# Editing a nanobody against an IS66 Orf2 like protein

Target, an IS66 Orf2 like protein from Succinivibrio: MKIDFSQGRITLVIVPFDLRFGYYRLAQISAELLHIDINKGQDYVVFISKKRSIAKIIYSDSKGNLLITRKLHQNKFQLLLARANGPAAEPLTVKELESYLDGEPLEIKRTSVLKG

Starting nanobody: QVQLVESGGGLVQAGGSLRLSCAASGRTFSITLMAWFRRAPGKEREFVAAIIVAGGTPYYTDSVKGRFTISRDHAKNTVSLQMNSLRPEDTAVYYCAAFDVSRDTRRYTLSWGQGTRVTVSA

Backbone model:
């Protein structure tokens, strides 16, 4: 099995959660919080822990459900919360997700994201 | 846009209680979560508690579990934080936050209140 992030839309939830939850609870949170039905197989949803040391990614493909846990050895995932009103969740490209999961700073501001 | 107003902060002795309130007003698409964060002097803003609107499910950071209770009043579009057994390390500015979702454009916005100061004396 290869994990191919290009197979779905990628949404990073910027607000941290308590990530002791498994797939089904995170899928429920995705529906309630983001209005995303993970079971349609169109979305990767990324959550970060309160201490920002763990990221969990959920996805459902035609064969089953994936729960991917990424823990950084030493660094923390970037804190993206802002004082002013701003994104609570952010769509990412595959390259942006891969950089973020490596603990790198994430630059999200793109006007070209309006390709709708 | 969502406007959030906190109230209920103040000075209290260790072991005491406070109840914070946050009222949401203004134009929203769909608020799906309301939360409390706090910032102690010299520290990052940290998560305290959240409530998901649809199921009313509360979430807490470990250091406040069993002492703090988050609740939501559906009729008043308010969220409250009952803080019991307060400790000096709970001293911080407490901020209300609301997670607003525009499903049509997949836009997710986090709005913040101005903050209410809580001081817990030994």
């Amino acid at each position: 099995m290869k994990i191919d992030f290009s197979q779905g839309r990628i949404t990073l939830v910027i607000v941290p959660f308590d990530l002791r939850f498994g797939y089904y609870r995170l899928a429920q949170i995705s529906a309630e919080l983001l209005h995303i039905d993970i079971n349609k197989g169109q979305d990767y949803v990324v959550f970060i822990s309160k201490k920002r040391s763990i990221a969990k990614i959920i996805y459902s493909d035609s064969k089953g459900n994936l729960l991917i846990t990424r823990k950084l050895h030493q660094n923390k995932f970037q804190l993206l919360l802002a004082r002013a009103n701003g994104p609570a969740a952010e769509p990412l490209t595959v390259k942006e997700l891969e950089s973020y999961l490596d603990g790198e700073p994430l630059e999200i501001k793109r006007t070209s994201v309006l390709k709708g | 846009q969502v406007q959030l107003v906190e109230s209920g902060g103040g000075l209290v002795q260790a072991g005491g209680s406070l109840r914070l309130s946050c009222a949401a007003s203004g134009r929203t698409f769909s608020i799906t979560l309301m939360a409390w964060f706090r910032r102690a002097p010299g520290k990052e803003r940290e998560f305290v508690a959240a409530i998901i609107v649809a199921g009313g499910t509360p979430y807490y950071t470990d250091s406040v579990k069993g002492r703090f209770t988050i609740s939501r009043d559906h009729a008043k579009n308010t969220v409250s934080l009952q803080m019991n057994s307060l400790r000096p390390e709970d001293t911080a500015v407490y901020y209300c936050a609301a997670f607003d979702v525009s499903r049509d454009t997949r836009r997710y916005t986090l709005s913040w209140g101005q903050g209410t100061r809580v001081t817990v004396s030994a």

The site on the target combines a helical stretch bearing Ile29, Glu32, Leu33 and Leu34 with loops bearing Val15, Pro16, Phe17, Leu81 and Ala88. Alongside this largely nonpolar surface lie charged residues such as Arg9, Asp18 and Lys50. The nanobody engages the site with its three binding loops (CDR1 to CDR3) and part of its framework.

Numbering is sequential along each chain, not by an antibody scheme. Each round edits the nanobody, starting from the best design so far. All structures and binding effects here, however plausible, are computed and not measured.

## Round 1: Thr32Val/Phe99Ile/Leu110Gln

Thr32 in CDR1 hydrogen-bonds to the backbone of target Leu33. In CDR3, Phe99 rests against target Leu33, Leu34 and Ala88, and Leu110 against target Val15 and Ala88.

The combination is predicted to be very harmful and is dropped. No reliable model of the complex emerges. Losing a hydroxyl, losing a ring and adding polarity could each contribute.

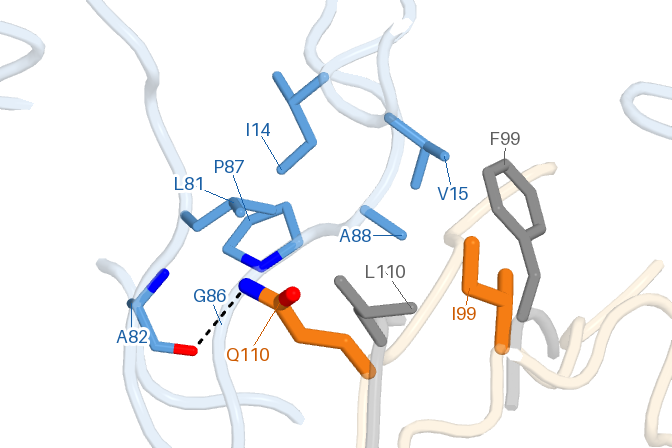
Leu110Gln and Phe99Ile, with old side chains gray, new ones orange, and target residues including Val15, Leu81 and Ala88 blue. Dashes in these pictures mark polar contacts in a single prediction; some don't hold up in repeat predictions, and the text doesn't count them.

## Round 2: Asp100Glu/Ser102Asp/Arg106Glu

In CDR3, Asp100 and Ser102 make no lasting target contact. Arg106 forms a salt bridge with target Asp43 and a hydrogen bond with target Thr11, but lies against the positive target Arg9.

Computed binding goes up sharply, and all three edits are kept. Glu106 gives up the old contacts for a salt bridge with target Arg9, while Glu100 and Asp102 remain unengaged. Turning repulsion into attraction is a plausible cause, although no edit is tested alone.

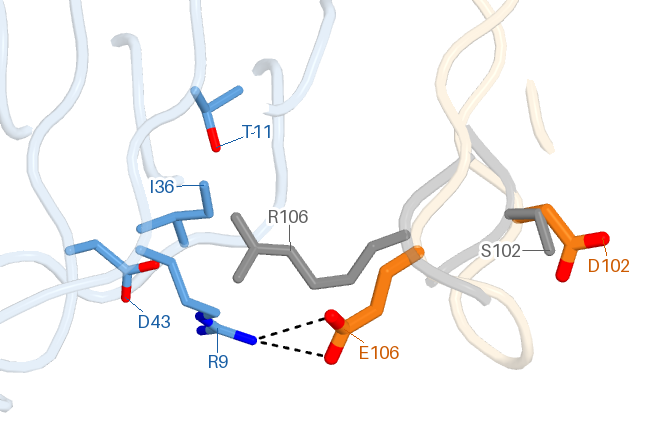
Arg106Glu and Ser102Asp, shown with target Arg9, Thr11, Ile36 and Asp43.

## Round 3: Ile52Leu

Ile52 in CDR2 touches Ile29 and Glu32 on the target helix.

The variant is expected to be a stronger binder and becomes the best design so far. Leu52 reaches target Leu33, and binder Tyr59 gains a hydrogen bond to the backbone of target Pro16, though some contacts elsewhere lapse. Moving the side chain's branch point outward probably suits this nonpolar surface.

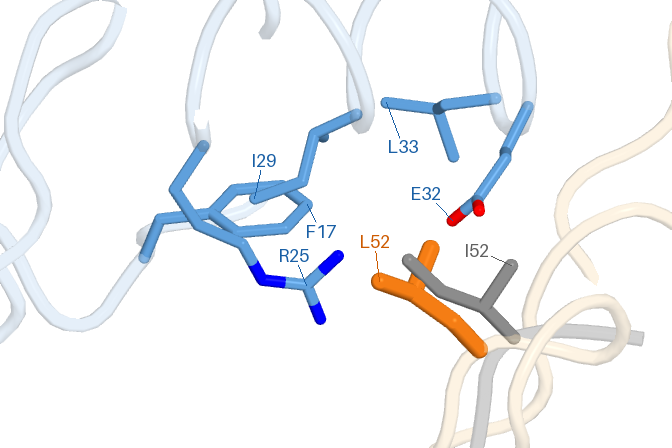
Ile52Leu beside target Ile29, Glu32 and Leu33.

## Round 4: Leu52Asn/Thr109His/Ser111Asn

Leu52 contacts target Leu33. In CDR3, Thr109 only grazes target Gly86 and Ala88, as Ser111 does target Asn85.

These edits are predicted to impair binding severely and are discarded. The variant cannot be placed reliably on the target. A polar amide facing leucine is one suspect, but the other edits may share the blame.

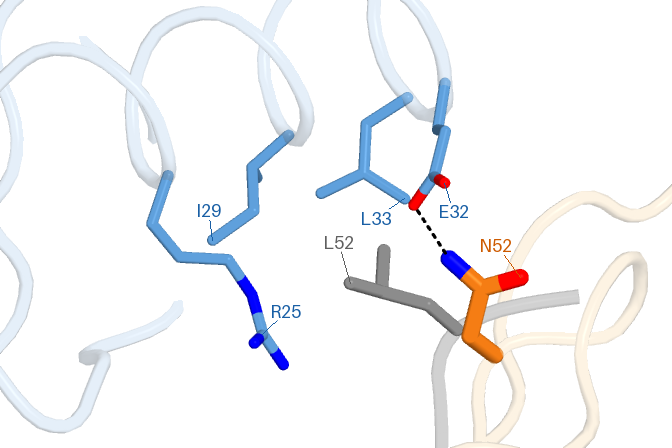
Leu52Asn with target Arg25, Ile29, Glu32 and Leu33.

## Round 5: Phe99Ala

The ring of Phe99 covers target Val15, Leu33, Leu34 and Ala88.

Computed binding drops steeply, so phenylalanine stays. Ala99 scarcely reaches target Leu33 and Ala88, and binder Leu33, Tyr59 and Val101 also lose contacts. The ring appears both to fill a hydrophobic patch and to steady the surrounding interface.

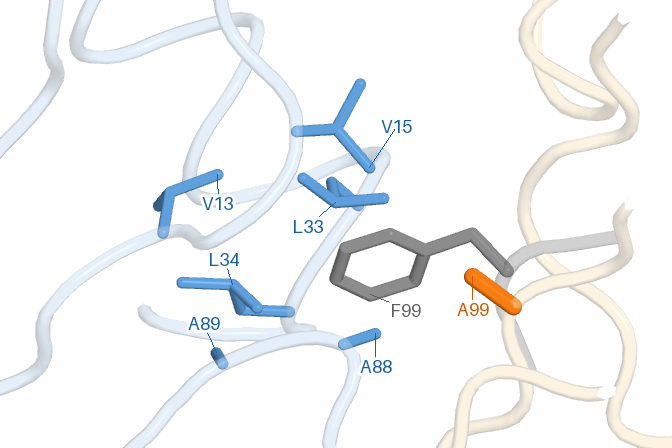
Phe99Ala among target Val15, Leu33, Leu34 and Ala88.

## Round 6: Phe99Leu

Leucine now replaces Phe99 on the same nonpolar patch.

A much weaker binder is expected, and the edit is rejected. No dependable binding geometry is found. Together with the alanine result, this suggests that the patch needs the ring's size or flat shape as well as its hydrophobicity.

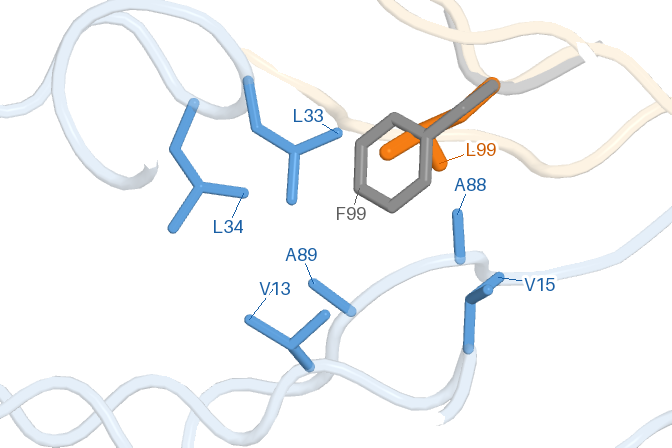
Phe99Leu laid onto the earlier design's pose, near target Val15, Leu33, Leu34 and Ala88.

## Round 7: Phe99Leu/Asp102Asn/Tyr108Phe

Beyond Phe99, this round alters the unengaged Asp102 and also Tyr108, which lies against target Leu34, Ala88 and Ala89 and hydrogen-bonds to the backbone of that leucine.

The set is predicted to be highly harmful and is not kept. Its contacts cannot be modelled with confidence. Phe99Leu alone could account for the loss, leaving the value of the tyrosine hydroxyl unknown.

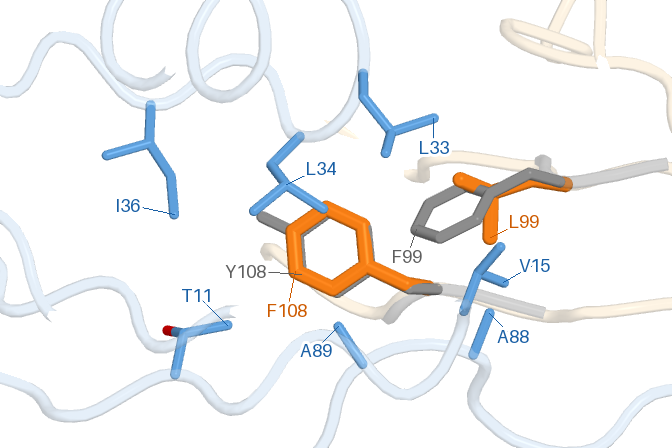
Tyr108Phe and Phe99Leu with target Leu33, Leu34, Ala88 and Ala89.

## Round 8: Pro58Thr

Pro58 in CDR2 has no persistent contact with the target.

The edit is predicted to be helpful and is carried forward. Thr58 makes no steady contact either, but in the framework Arg45 now touches target Arg83, and Trp112 hydrogen-bonds to the backbone of target Ala82. The benefit seems indirect, perhaps arising from a less constrained backbone.

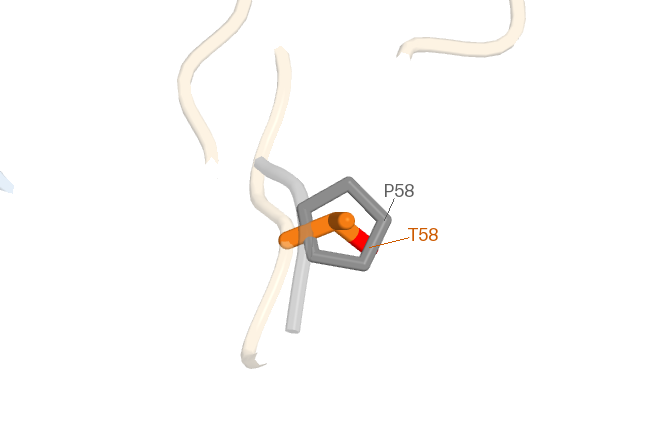
Pro58Thr, with no target residue near enough to draw.

## Round 9: Leu33Ile/Thr57Ser/Arg103Ser

Binder Leu33 in CDR1 meets target Phe17 and Leu33. Thr57 in CDR2 brushes target Phe21 and Arg25, and Arg103 in CDR3 leans on target His35.

Computed binding goes far down, and none of the edits is retained. No trustworthy complex is obtained. Isoleucine's branching may fit poorly at position 33, but the effects cannot be separated.

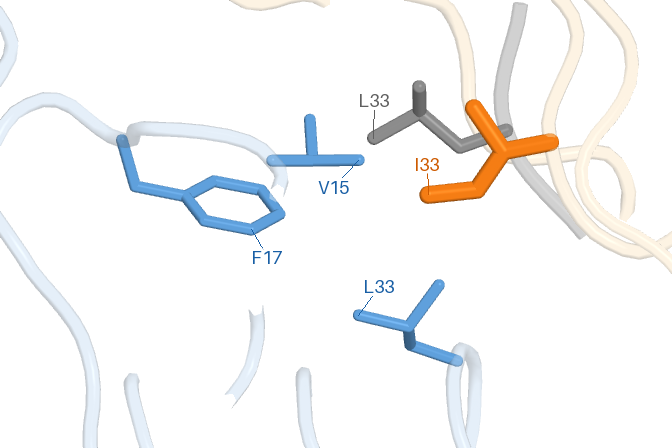
Binder Leu33Ile facing target Val15, Phe17 and Leu33.

## Round 10: Val101Ser

Val101 in CDR3 sits against target His35.

The edit is predicted to be harmless but brings no gain, so valine stays. Ser101 hydrogen-bonds to the backbone of target Leu33, which may offset the lost packing.

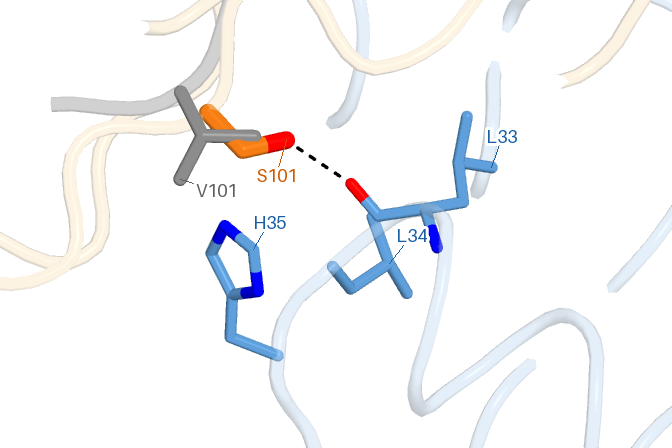
Val101Ser near target Leu33, Leu34 and His35.

## Round 11: Tyr59Asp

Tyr59 in CDR2 lies along target Pro16, Phe17 and Asp18 and hydrogen-bonds to the proline's backbone.

Aspartate is predicted to impair binding greatly and is rejected. Asp59 bonds to the backbone of target Asp18 but approaches its negative charge. It also pairs with target Lys50, while binder Asp62 loses that salt bridge. The new polar contacts apparently cannot repay the loss of the ring.

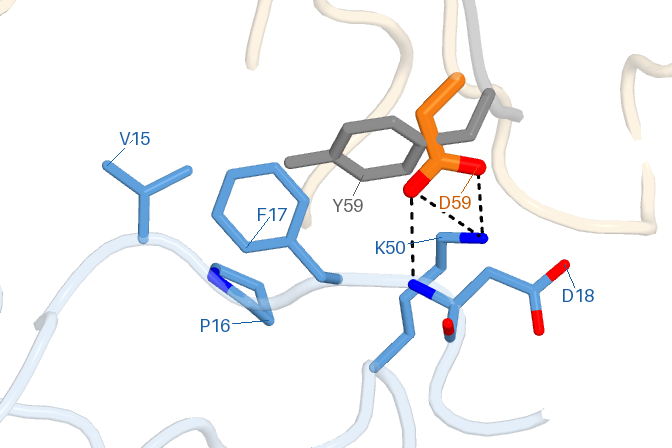
Tyr59Asp with target Pro16, Phe17, Asp18 and Lys50.

## Round 12: Arg103Thr

Arg103 contacts target His35.

Computed binding is essentially unchanged, and the best design so far keeps arginine. Thr103 touches the same histidine, suggesting that this contact needs neither length nor charge.

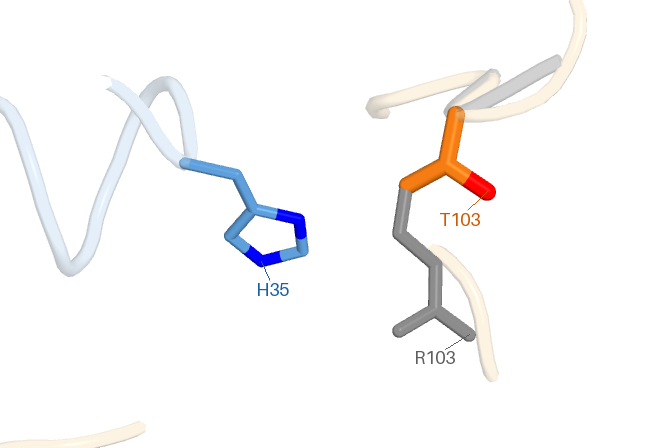
Arg103Thr beside target His35.

## Round 13: Leu52Lys

In the best design so far, Leu52 nestles against target Ile29 and Leu33.

The lysine variant is expected to be a far weaker binder and is set aside. Modelling yields no convincing complex. The likely cost is burying a charge against nonpolar side chains.

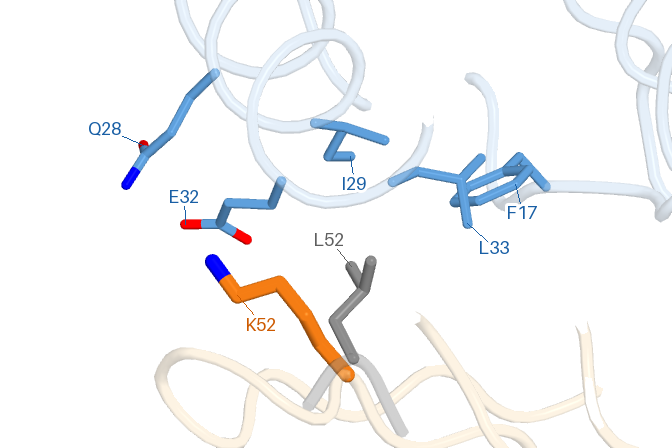
Leu52Lys laid onto the earlier design's pose, near target Ile29, Glu32 and Leu33.

## Round 14: Thr57Asp

Thr57 makes only glancing contact with target Phe21 and Arg25.

The edit is predicted to be very harmful, so threonine remains. Asp57 gains a salt bridge with target Arg25 but comes close to the negative target Glu32. Binder Leu52 slips off target Ile29, and binder Tyr59 loses its hydrogen bond. Repulsion and disturbed neighbours probably outweigh the new pairing.

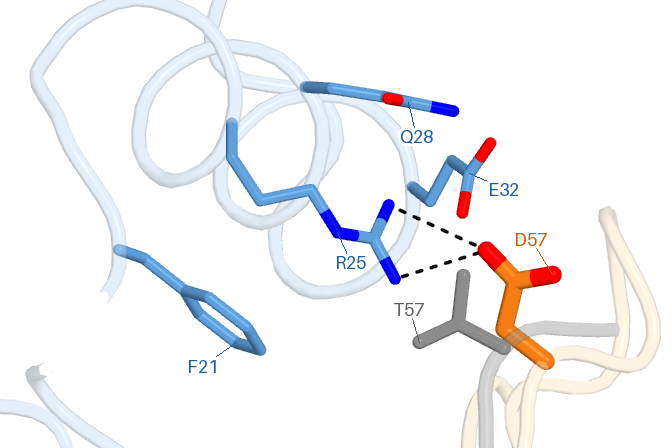
Thr57Asp with target Phe21, Arg25, Gln28 and Glu32.

## Round 15: Leu52Ile/Thr57Ser/Thr109Tyr

Leu52 touches target Ile29 and Leu33, whereas Thr57 and Thr109 only skim the target.

Computed binding falls a long way, and the edits are dropped. Ile52 trades target Leu33 for Glu32, Ser57 has no steady contact, and Tyr109 remains marginal. Binder Phe37 and Phe47 lose their packing with target Pro16, and binder Tyr59 its hydrogen bond there. Reversing round 3 probably explains part of the loss.

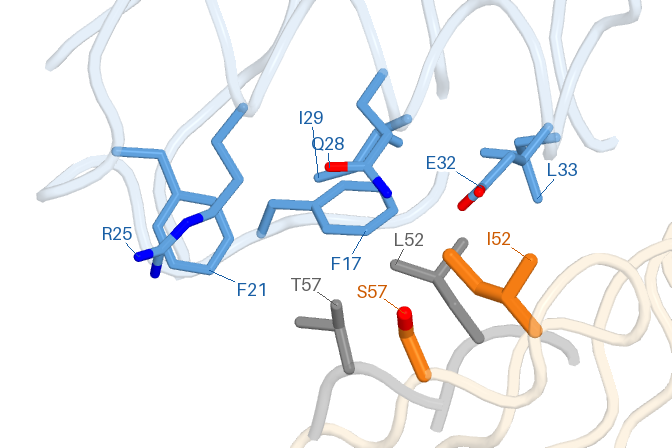
Leu52Ile and Thr57Ser with target Phe21, Arg25, Ile29, Glu32 and Leu33.

## Round 16: Phe99Leu/Arg107Asp/Thr109Ser

Within CDR3, Phe99 covers the hydrophobic patch, Arg107 has no stable target contact, and Thr109 grazes target Gly86 and Ala88.

A much weaker binder is predicted, and the set is rejected. Its placement on the target is uncertain. Phe99Leu is again a sufficient explanation, so the other edits cannot be judged.

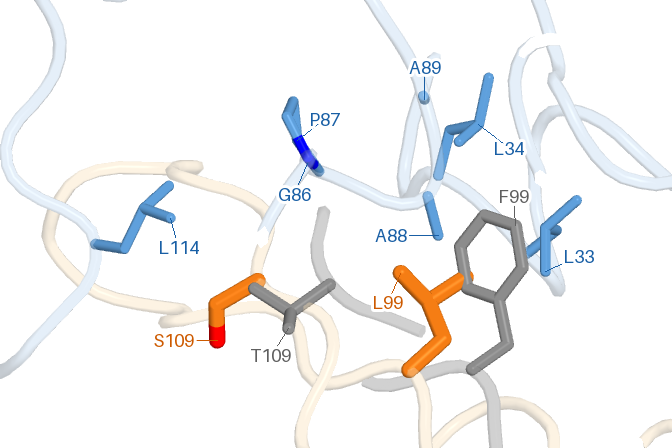
Phe99Leu and Thr109Ser with target Leu33, Leu34, Gly86 and Ala88.

## The resulting design: Ile52Leu/Pro58Thr/Asp100Glu/Ser102Asp/Arg106Glu

The best design overall combines rounds 2, 3 and 8. It is predicted to bind far more strongly than the start, and its interface is modelled with confidence.

Final nanobody: QVQLVESGGGLVQAGGSLRLSCAASGRTFSITLMAWFRRAPGKEREFVAAILVAGGTTYYTDSVKGRFTISRDHAKNTVSLQMNSLRPEDTAVYYCAAFEVDRDTERYTLSWGQGTRVTVSA

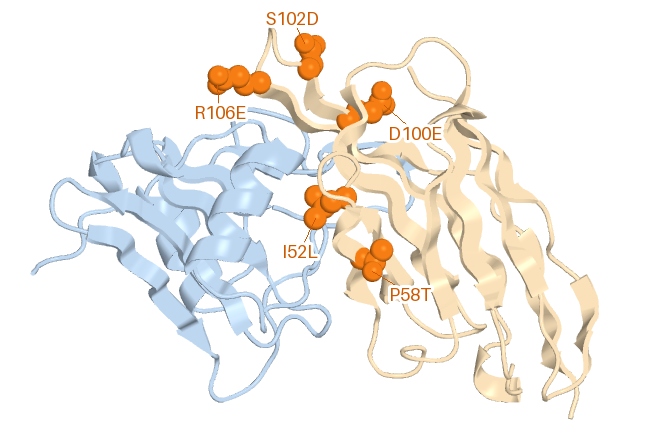
The final complex, with the target pale blue, the binder pale orange and side chains that differ from the start as orange spheres.

## What this target wants from a binder

The predictions favor well-shaped hydrophobic side chains at three binder positions: an aromatic Phe99 over target Val15, Leu33, Leu34 and Ala88; Leu52 against the target helix; and Tyr59 along target Pro16 to Asp18. Binder Thr32, Leu33, Tyr108, Leu110 and Trp112 supply further packing or hydrogen bonds, although none is tested alone.

Around this core, the predictions favor threonine over proline at binder position 58, and the acidic set Glu100, Asp102 and Glu106, with the last facing target Arg9. Binder positions 101 and 103 tolerate serine and threonine, respectively.

The edits to avoid, on these predictions, are smaller aliphatic residues at 99, lysine or isoleucine at 52, and aspartate at 57 or 59, where a new salt bridge comes with a nearby like charge and lost packing.